# A nanobody against the truncated hemoglobin GlbO

GlbO is a group 2 truncated hemoglobin from Actinomycetota, a member of a family of compact, helical heme proteins. The site examined here was formed mostly by helices and was rich in aromatic side chains, with some polar and charged residues among them.

Target sequence: MPSDPNSFYDAVGGADTFHRIVSRFYEQVADDEILRPLYPDDDMEGAETRLRMFLEQYWGGPRTYSDQRGHPRLRMRHNPFRIGPLERDAWLRCMHTAVAEIDGSTLDDEHRKALLDYLEMAAQSMMNSPF

Starting nanobody (VHH, 114 residues): QVQLVESGGGLVQVGGSLRLSCVVSGSNFRYLPLGWYRQAPGKRREMVADINIDDRTEYAGSVKGRFTISRDNAKKTSYLQMNNVKPEDTGVYYCRLFIMGDYWGQGTQVTVSS

Folding the sequences together gives this model.
């Protein structure tokens, strides 16, 4: 029972869509002067995997993230400590670019708006959390 | 700016019932995975109940069968129905929004008296 067939996850193309979004996001992070320093060199692929599994589960996909990570709050603290408005805006820029590459036949206007609204909240929430 | 505001706390007799509410404002996001946590004096804040984006719920063992979490996405509100309350249910109840980091409310006091 890895996912709900009526979920947001399935409606937007499931694993393929989330892989494309997160992969494209991290391609940008690799060259982004603001975001790149937040990630250890030897953990970029791990960070990508953790974010992808988190987002998949959040939107109704497989529960792999919870099964592997334990306490939910600790699982979401994989980022470095100094997330301010500059990093928030860079994070959102990279995410907006990645989401924009998913065409409307896969990510329709209603689901696209929901995902973008979530990402805005997600970026802000990373500034709220202690490290 | 996202804000979570709890309400509905107060004094309730042992065995009684109380309904807490948490209203989320400052976002158009309609999928609200919310949780309720509580903190008694001198203790750590502990999970009480969670409801995720697909309406699946989880409960602390100490409240299972007595408390029910629910959500009204149109009102951006989560509810915690507390039935058959016990003295150990006394504490400050906090609403938590599960995004990537956390949003927390300011808390609402519940006091169970004999």

Residues are numbered sequentially along each chain, not by an antibody scheme. All structures and outcomes came from computational prediction and may differ from real binding.

At the start, the nanobody's CDR1 lay against target F8, Y58 and W59 and the helix carrying Y118 and M121. CDR2 also touched Y58 and W59, while CDR3 reached target L51, F54, W91 and S125. Each candidate was made from, and compared with, the best design so far, called the baseline. All substitutions were in the nanobody.

## F29->V and M100->F

Combining F29->V in CDR1 with M100->F in CDR3 was predicted to weaken binding. F29 had covered target Y58, W59, D117, Y118 and M121, whereas the smaller valine reached only M121. F100 kept methionine's partners, including target L51, F54 and W91. The pose shifted, and nanobody Y31 lost target F8 and A114. Either substitution could have been responsible, and neither was kept.

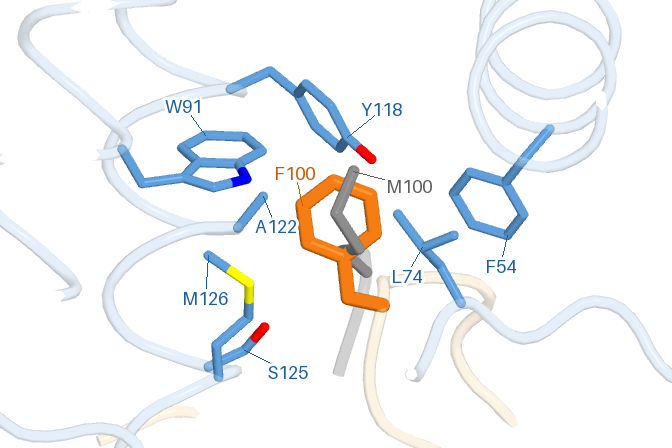
M100->F is shown with the old side chain in gray, the new one in orange and target residues, including F54, W91 and M126, in blue. Throughout, dashed lines are the polar contacts of just the one model drawn; some don't hold up in repeat predictions, and the text doesn't count them.

## R96->D

The CDR3 substitution R96->D was predicted to be deleterious. It turned a like-charge encounter with target R73 into a salt bridge, ordinarily a favorable exchange. However, the pose moved, separating nanobody S27 from target M121 and nanobody F29 from target W59 and D117. The rearrangement may have cost more than the ion pair returned, and R96 stayed.

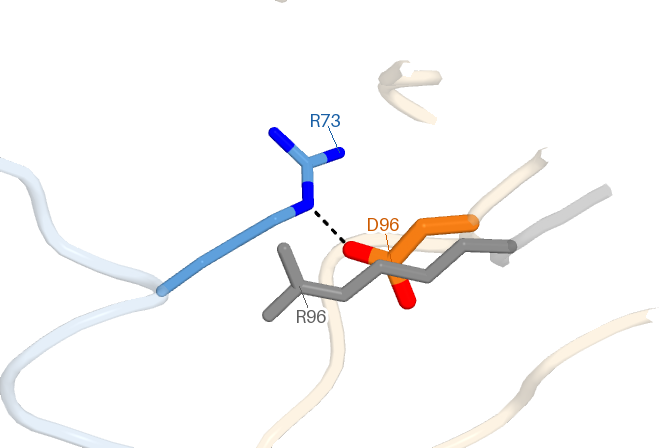
R96->D is shown beside target R73.

## I99->L and D102->Q

Together, I99->L and D102->Q in CDR3 were predicted to weaken binding greatly. I99 had rested against target Y58, Y118, M121 and A122, while D102 only grazed the target. The candidate could not be placed reliably and was dropped. Leucine branches farther from the backbone than isoleucine and may have fitted poorly, although its effect was not isolated.

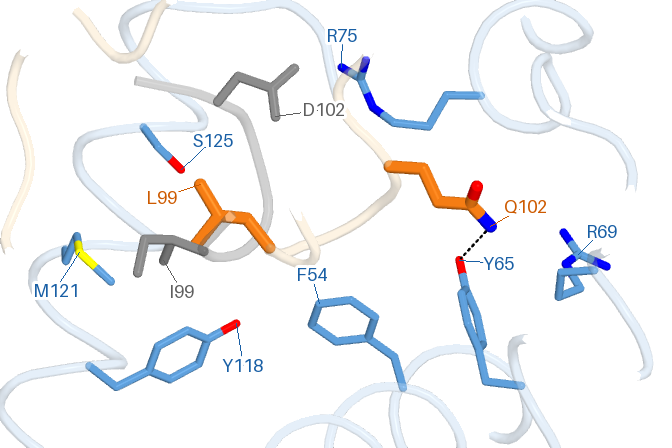
I99->L and D102->Q are shown with target residues including F54, Y118, M121 and S125.

## I53->V and I99->F

The candidate carrying I53->V in CDR2 and I99->F in CDR3 was predicted to be strongly deleterious. No dependable complex emerged, and the baseline stood. Valine may have shortened the reach of position 53 toward target Y58 and W59, or phenylalanine may have crowded the space beside target Y118 and M121.

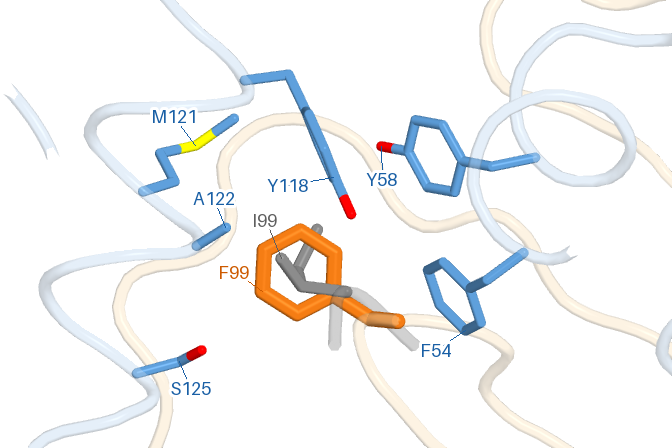
I99->F is shown among target Y58, Y118, M121 and A122.

## Y103->F

Y103->F, at the end of CDR3, was predicted to be neutral. Tyrosine had hydrogen-bonded to the target backbone at M121 and S125. Phenylalanine, lacking the hydroxyl, lay against target Q124, S125 and N128 instead. Ring contact apparently sufficed, but with no advantage gained, Y103 remained.

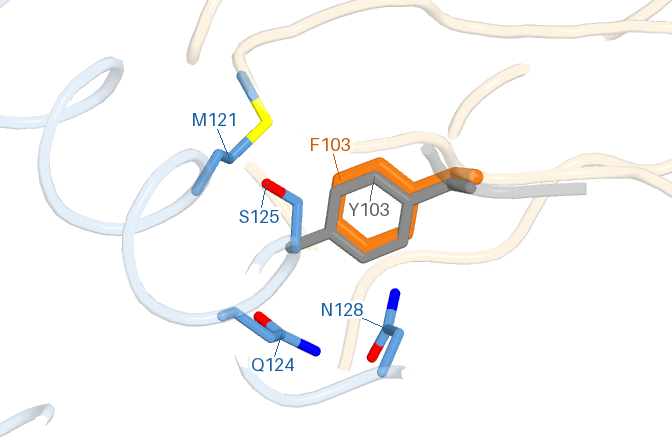
Y103->F is shown near target M121, Q124, S125 and N128.

## N28->D and Y31->S

A large loss of binding was predicted for N28->D with Y31->S, both in CDR1. N28 had only brushed target K113 and D117, whereas Y31 nestled against target F8, W59 and A114. The new pose was too uncertain to interpret. Removal of the ring was a plausible cause, though an aspartate near target D117 might also have been repelled. The pair was discarded.

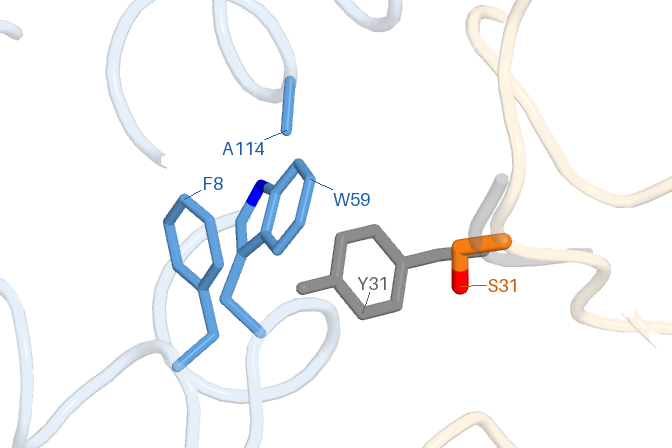
Y31->S, laid onto the earlier design's pose, is shown with target F8, W59 and A114.

## P33->T

In CDR1, P33->T was predicted to strengthen binding. Threonine preserved proline's contact with target Y58 and added a backbone hydrogen bond to it, plausibly because it has the amide hydrogen that proline lacks. Nanobody L32 gained target M121, and nanobody M100 gained target L55. Meanwhile nanobody F29 left target W59, D117 and Y118, suggesting that those contacts were dispensable. This candidate became the baseline.

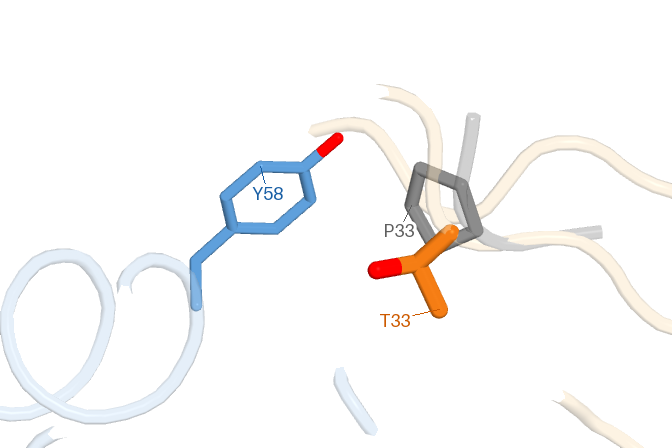
P33->T is shown beside target Y58.

## L97->Y

The CDR3 substitution L97->Y was predicted to be highly deleterious. Leucine had made only marginal contact with target M121, yet tyrosine left the complex without a credible pose. That marginal contact did not explain the loss; the bulky ring may have disturbed the loop itself. It was not retained.

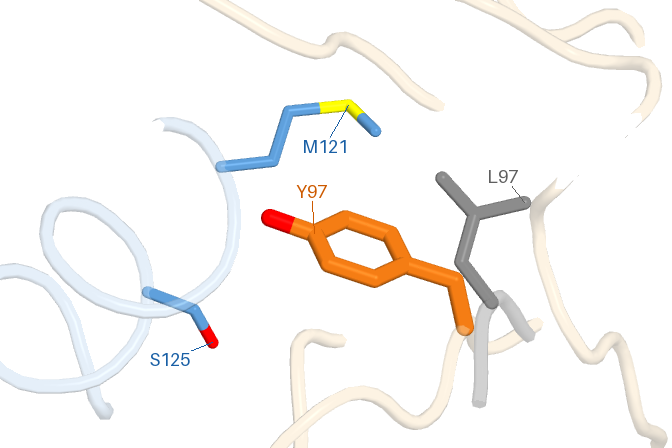
L97->Y is shown near target M121 and S125.

## N28->S and Y103->D

Pairing N28->S in CDR1 with Y103->D in CDR3 was predicted to weaken binding. S28 gained a hydrogen bond to target D117, and D103 formed one to target S125. However, the tyrosine's packing against target M121 and S125 disappeared, as did its bond to the M121 backbone. The new polar contacts apparently did not compensate, and the baseline was unchanged.

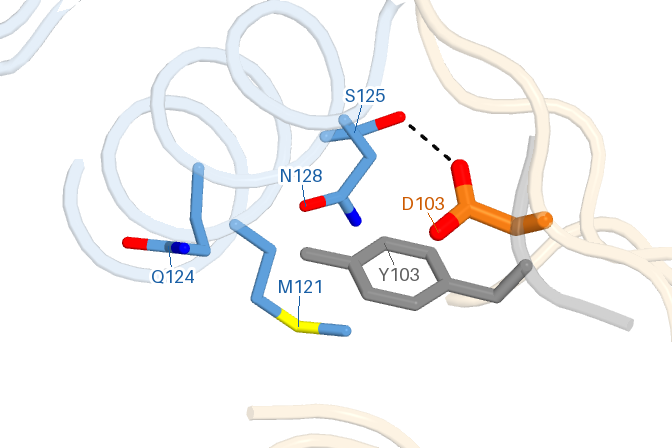
Y103->D is shown with target M121, Q124, S125 and N128.

## F98->H and I99->V

The adjacent CDR3 substitutions F98->H and I99->V were predicted to be beneficial. F98 had scarcely met the target, whereas histidine settled against target F54. Valine gave up target S125 but kept Y118, M121 and A122, and added a backbone hydrogen bond to Y118. Nanobody L97 also closed onto target M121. Smaller side chains may have let the loop seat more closely, though neither could be credited alone. Both entered the baseline.

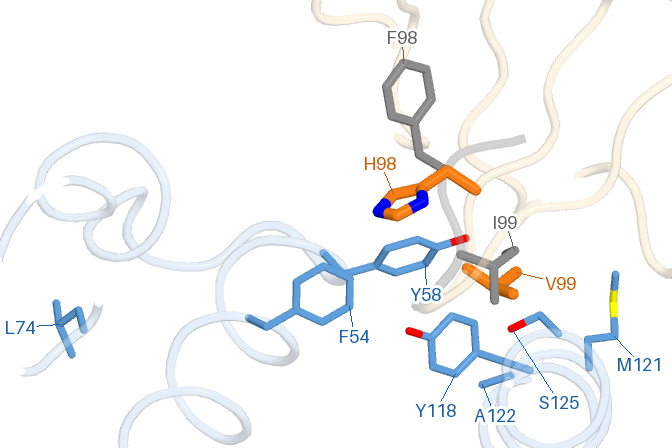
F98->H and I99->V are shown with target residues including F54, Y118, M121 and A122.

## Y31->D and R56->Y

Y31->D in CDR1, together with R56->Y in CDR2, was predicted to weaken binding severely. Y56 removed a like-charge pairing with target R63 while staying in contact with it. D31 kept the backbone hydrogen bond to target Y58 and touched W59, but lost F8 and A114. Nanobody V99 also lost its bond to target Y118. A short, charged side chain on a nonpolar patch was the likelier culprit, and both substitutions were dropped.

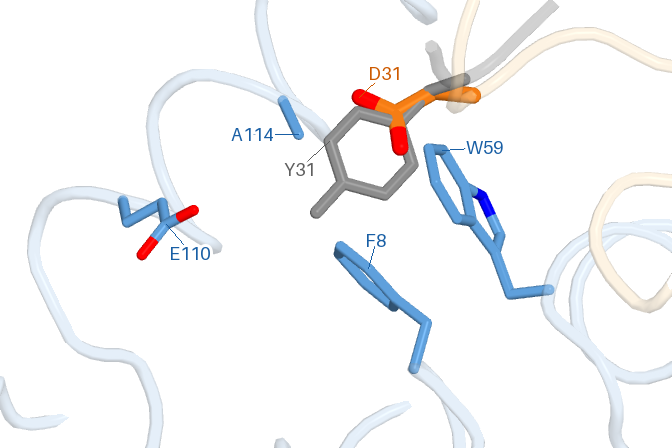
Y31->D is shown with target F8, W59, E110 and A114.

## N52->P and D102->G

The combination of N52->P in CDR2 and D102->G in CDR3 was predicted to be deleterious. Both positions had been peripheral, near target R63 and S125 respectively. P52 made no lasting contact, and G102 remained marginal. Although new contacts formed elsewhere, nanobody L97 lost target M121 and nanobody V99 lost its bond to target Y118. Proline and glycine both alter backbone preferences and may have reshaped the loops. Neither was kept.

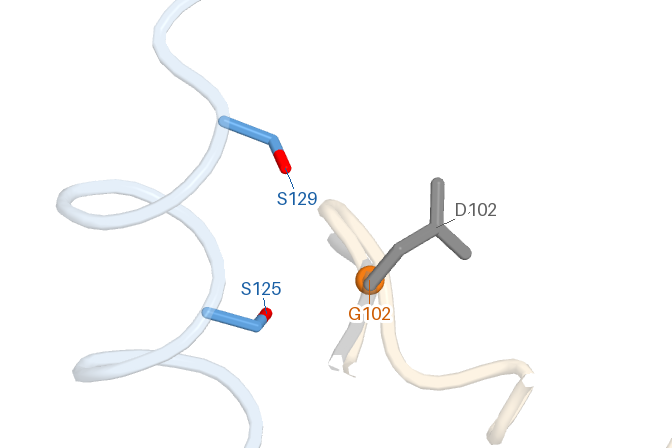
D102->G is shown near target S125 and S129.

## Y31->R

Alone, Y31->R was predicted to be strongly deleterious. The CDR1 tyrosine had covered target F8, W59 and A114, while the arginine candidate had no trustworthy pose. A flexible, charged side chain seemed a poor match for this patch, and Y31 stayed.

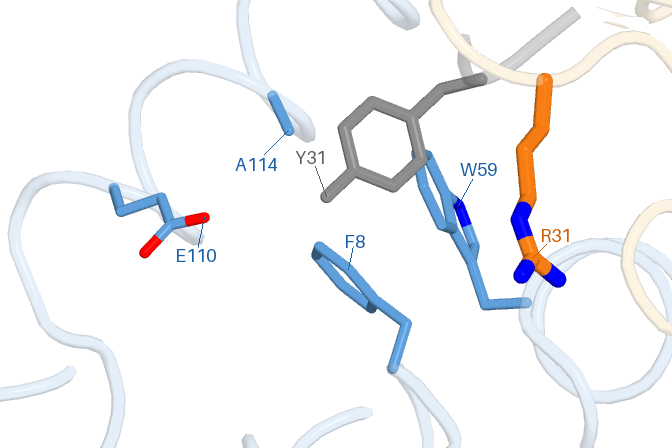
Y31->R is shown with target F8, W59, E110 and A114.

## Y31->F

The predicted effect of Y31->F was neutral. Phenylalanine reproduced the packing against target F8, W59 and A114 and the backbone hydrogen bond to Y58. Considered alongside serine, aspartate and arginine, it suggested that the ring mattered and the hydroxyl did not. The baseline kept tyrosine.

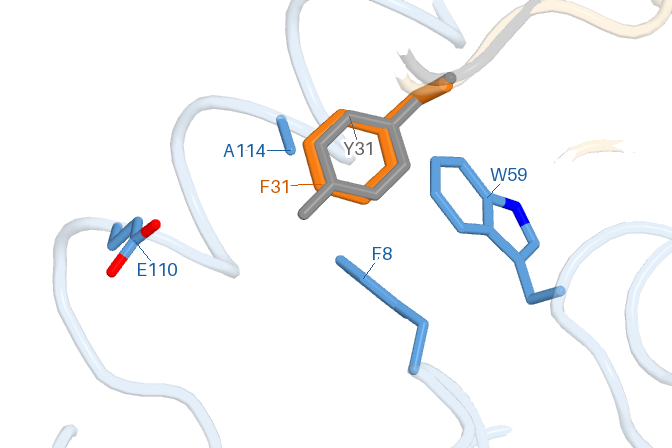
Y31->F is shown among target F8, W59, E110 and A114.

## L97->I

Exchanging isomers in CDR3, L97->I, was predicted to strengthen binding. Both side chains lay against target M121, so the contacts did not account for the gain. Isoleucine's beta branch may have steadied the loop's conformation. The substitution was carried forward.

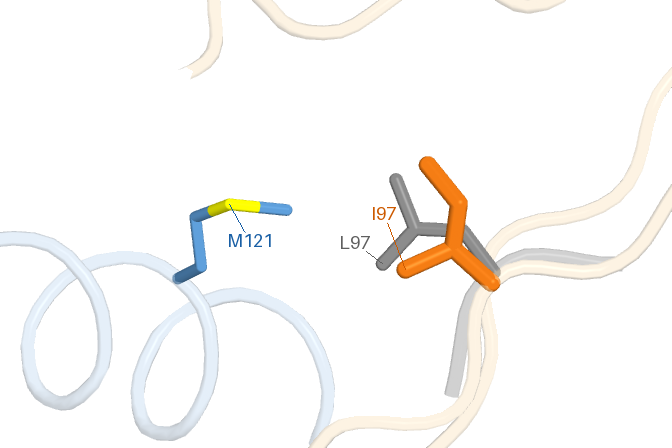
L97->I is shown beside target M121.

## Y103->T

For Y103->T in CDR3, weaker binding was predicted. Tyrosine had bonded to the backbone of target M121 and packed against M121 and S125, while threonine held no persistent contact. It was probably too short to reach the helix, and Y103 was retained.

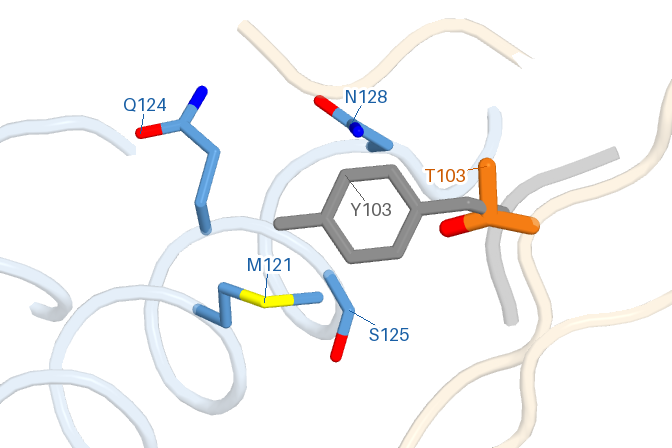
Y103->T is shown with target M121, Q124, S125 and N128.

## The resulting design

The best design carried P33->T, L97->I, F98->H and I99->V. It was predicted to bind far better than the starting nanobody, with a confidently modelled interface.

Final sequence: QVQLVESGGGLVQVGGSLRLSCVVSGSNFRYLTLGWYRQAPGKRREMVADINIDDRTEYAGSVKGRFTISRDNAKKTSYLQMNNVKPEDTGVYYCRIHVMGDYWGQGTQVTVSS

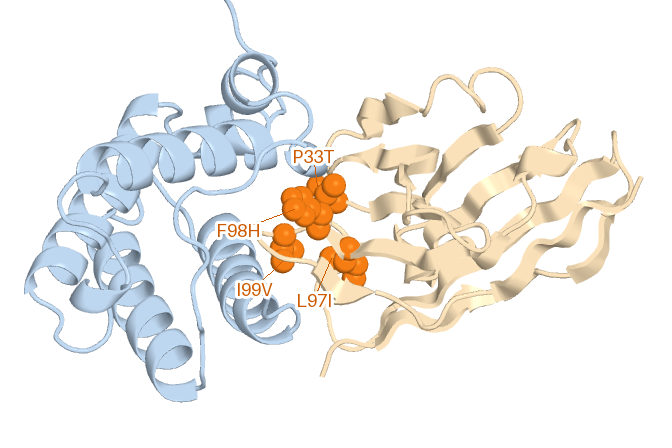
The final complex is shown with the target in pale blue, the nanobody in pale orange and the side chains that differ from the start as orange spheres.

## What GlbO wants from a binder

The predictions favored nonpolar packing supported by backbone hydrogen bonds. Target F8, W59 and A114 called for an aromatic ring at nanobody position 31, either tyrosine or phenylalanine. Target Y58 was served by backbone bonds from nanobody Y31 and T33 and by packing from I53.

Around target Y118 and M121, the preferred residues were compact and beta-branched: isoleucine at nanobody position 97 and valine at 99, the latter tested only together with H98. Nanobody M100 occupied the hydrophobic pocket of target L51, F54, W91 and A122. Near target S125, nanobody G101 supplied a backbone bond, and position 103 did best with an aromatic ring.

The predictions argued against charged or small residues at nanobody position 31, tyrosine at 97 and short polar side chains at 103. Leucine and phenylalanine at 99 were also suspect, although neither was tested alone. Candidates that repaired like-charge pairings with target R63 or R73 fared worse while losing packing elsewhere, so preserving the nonpolar contacts appeared to matter more than correcting those charges.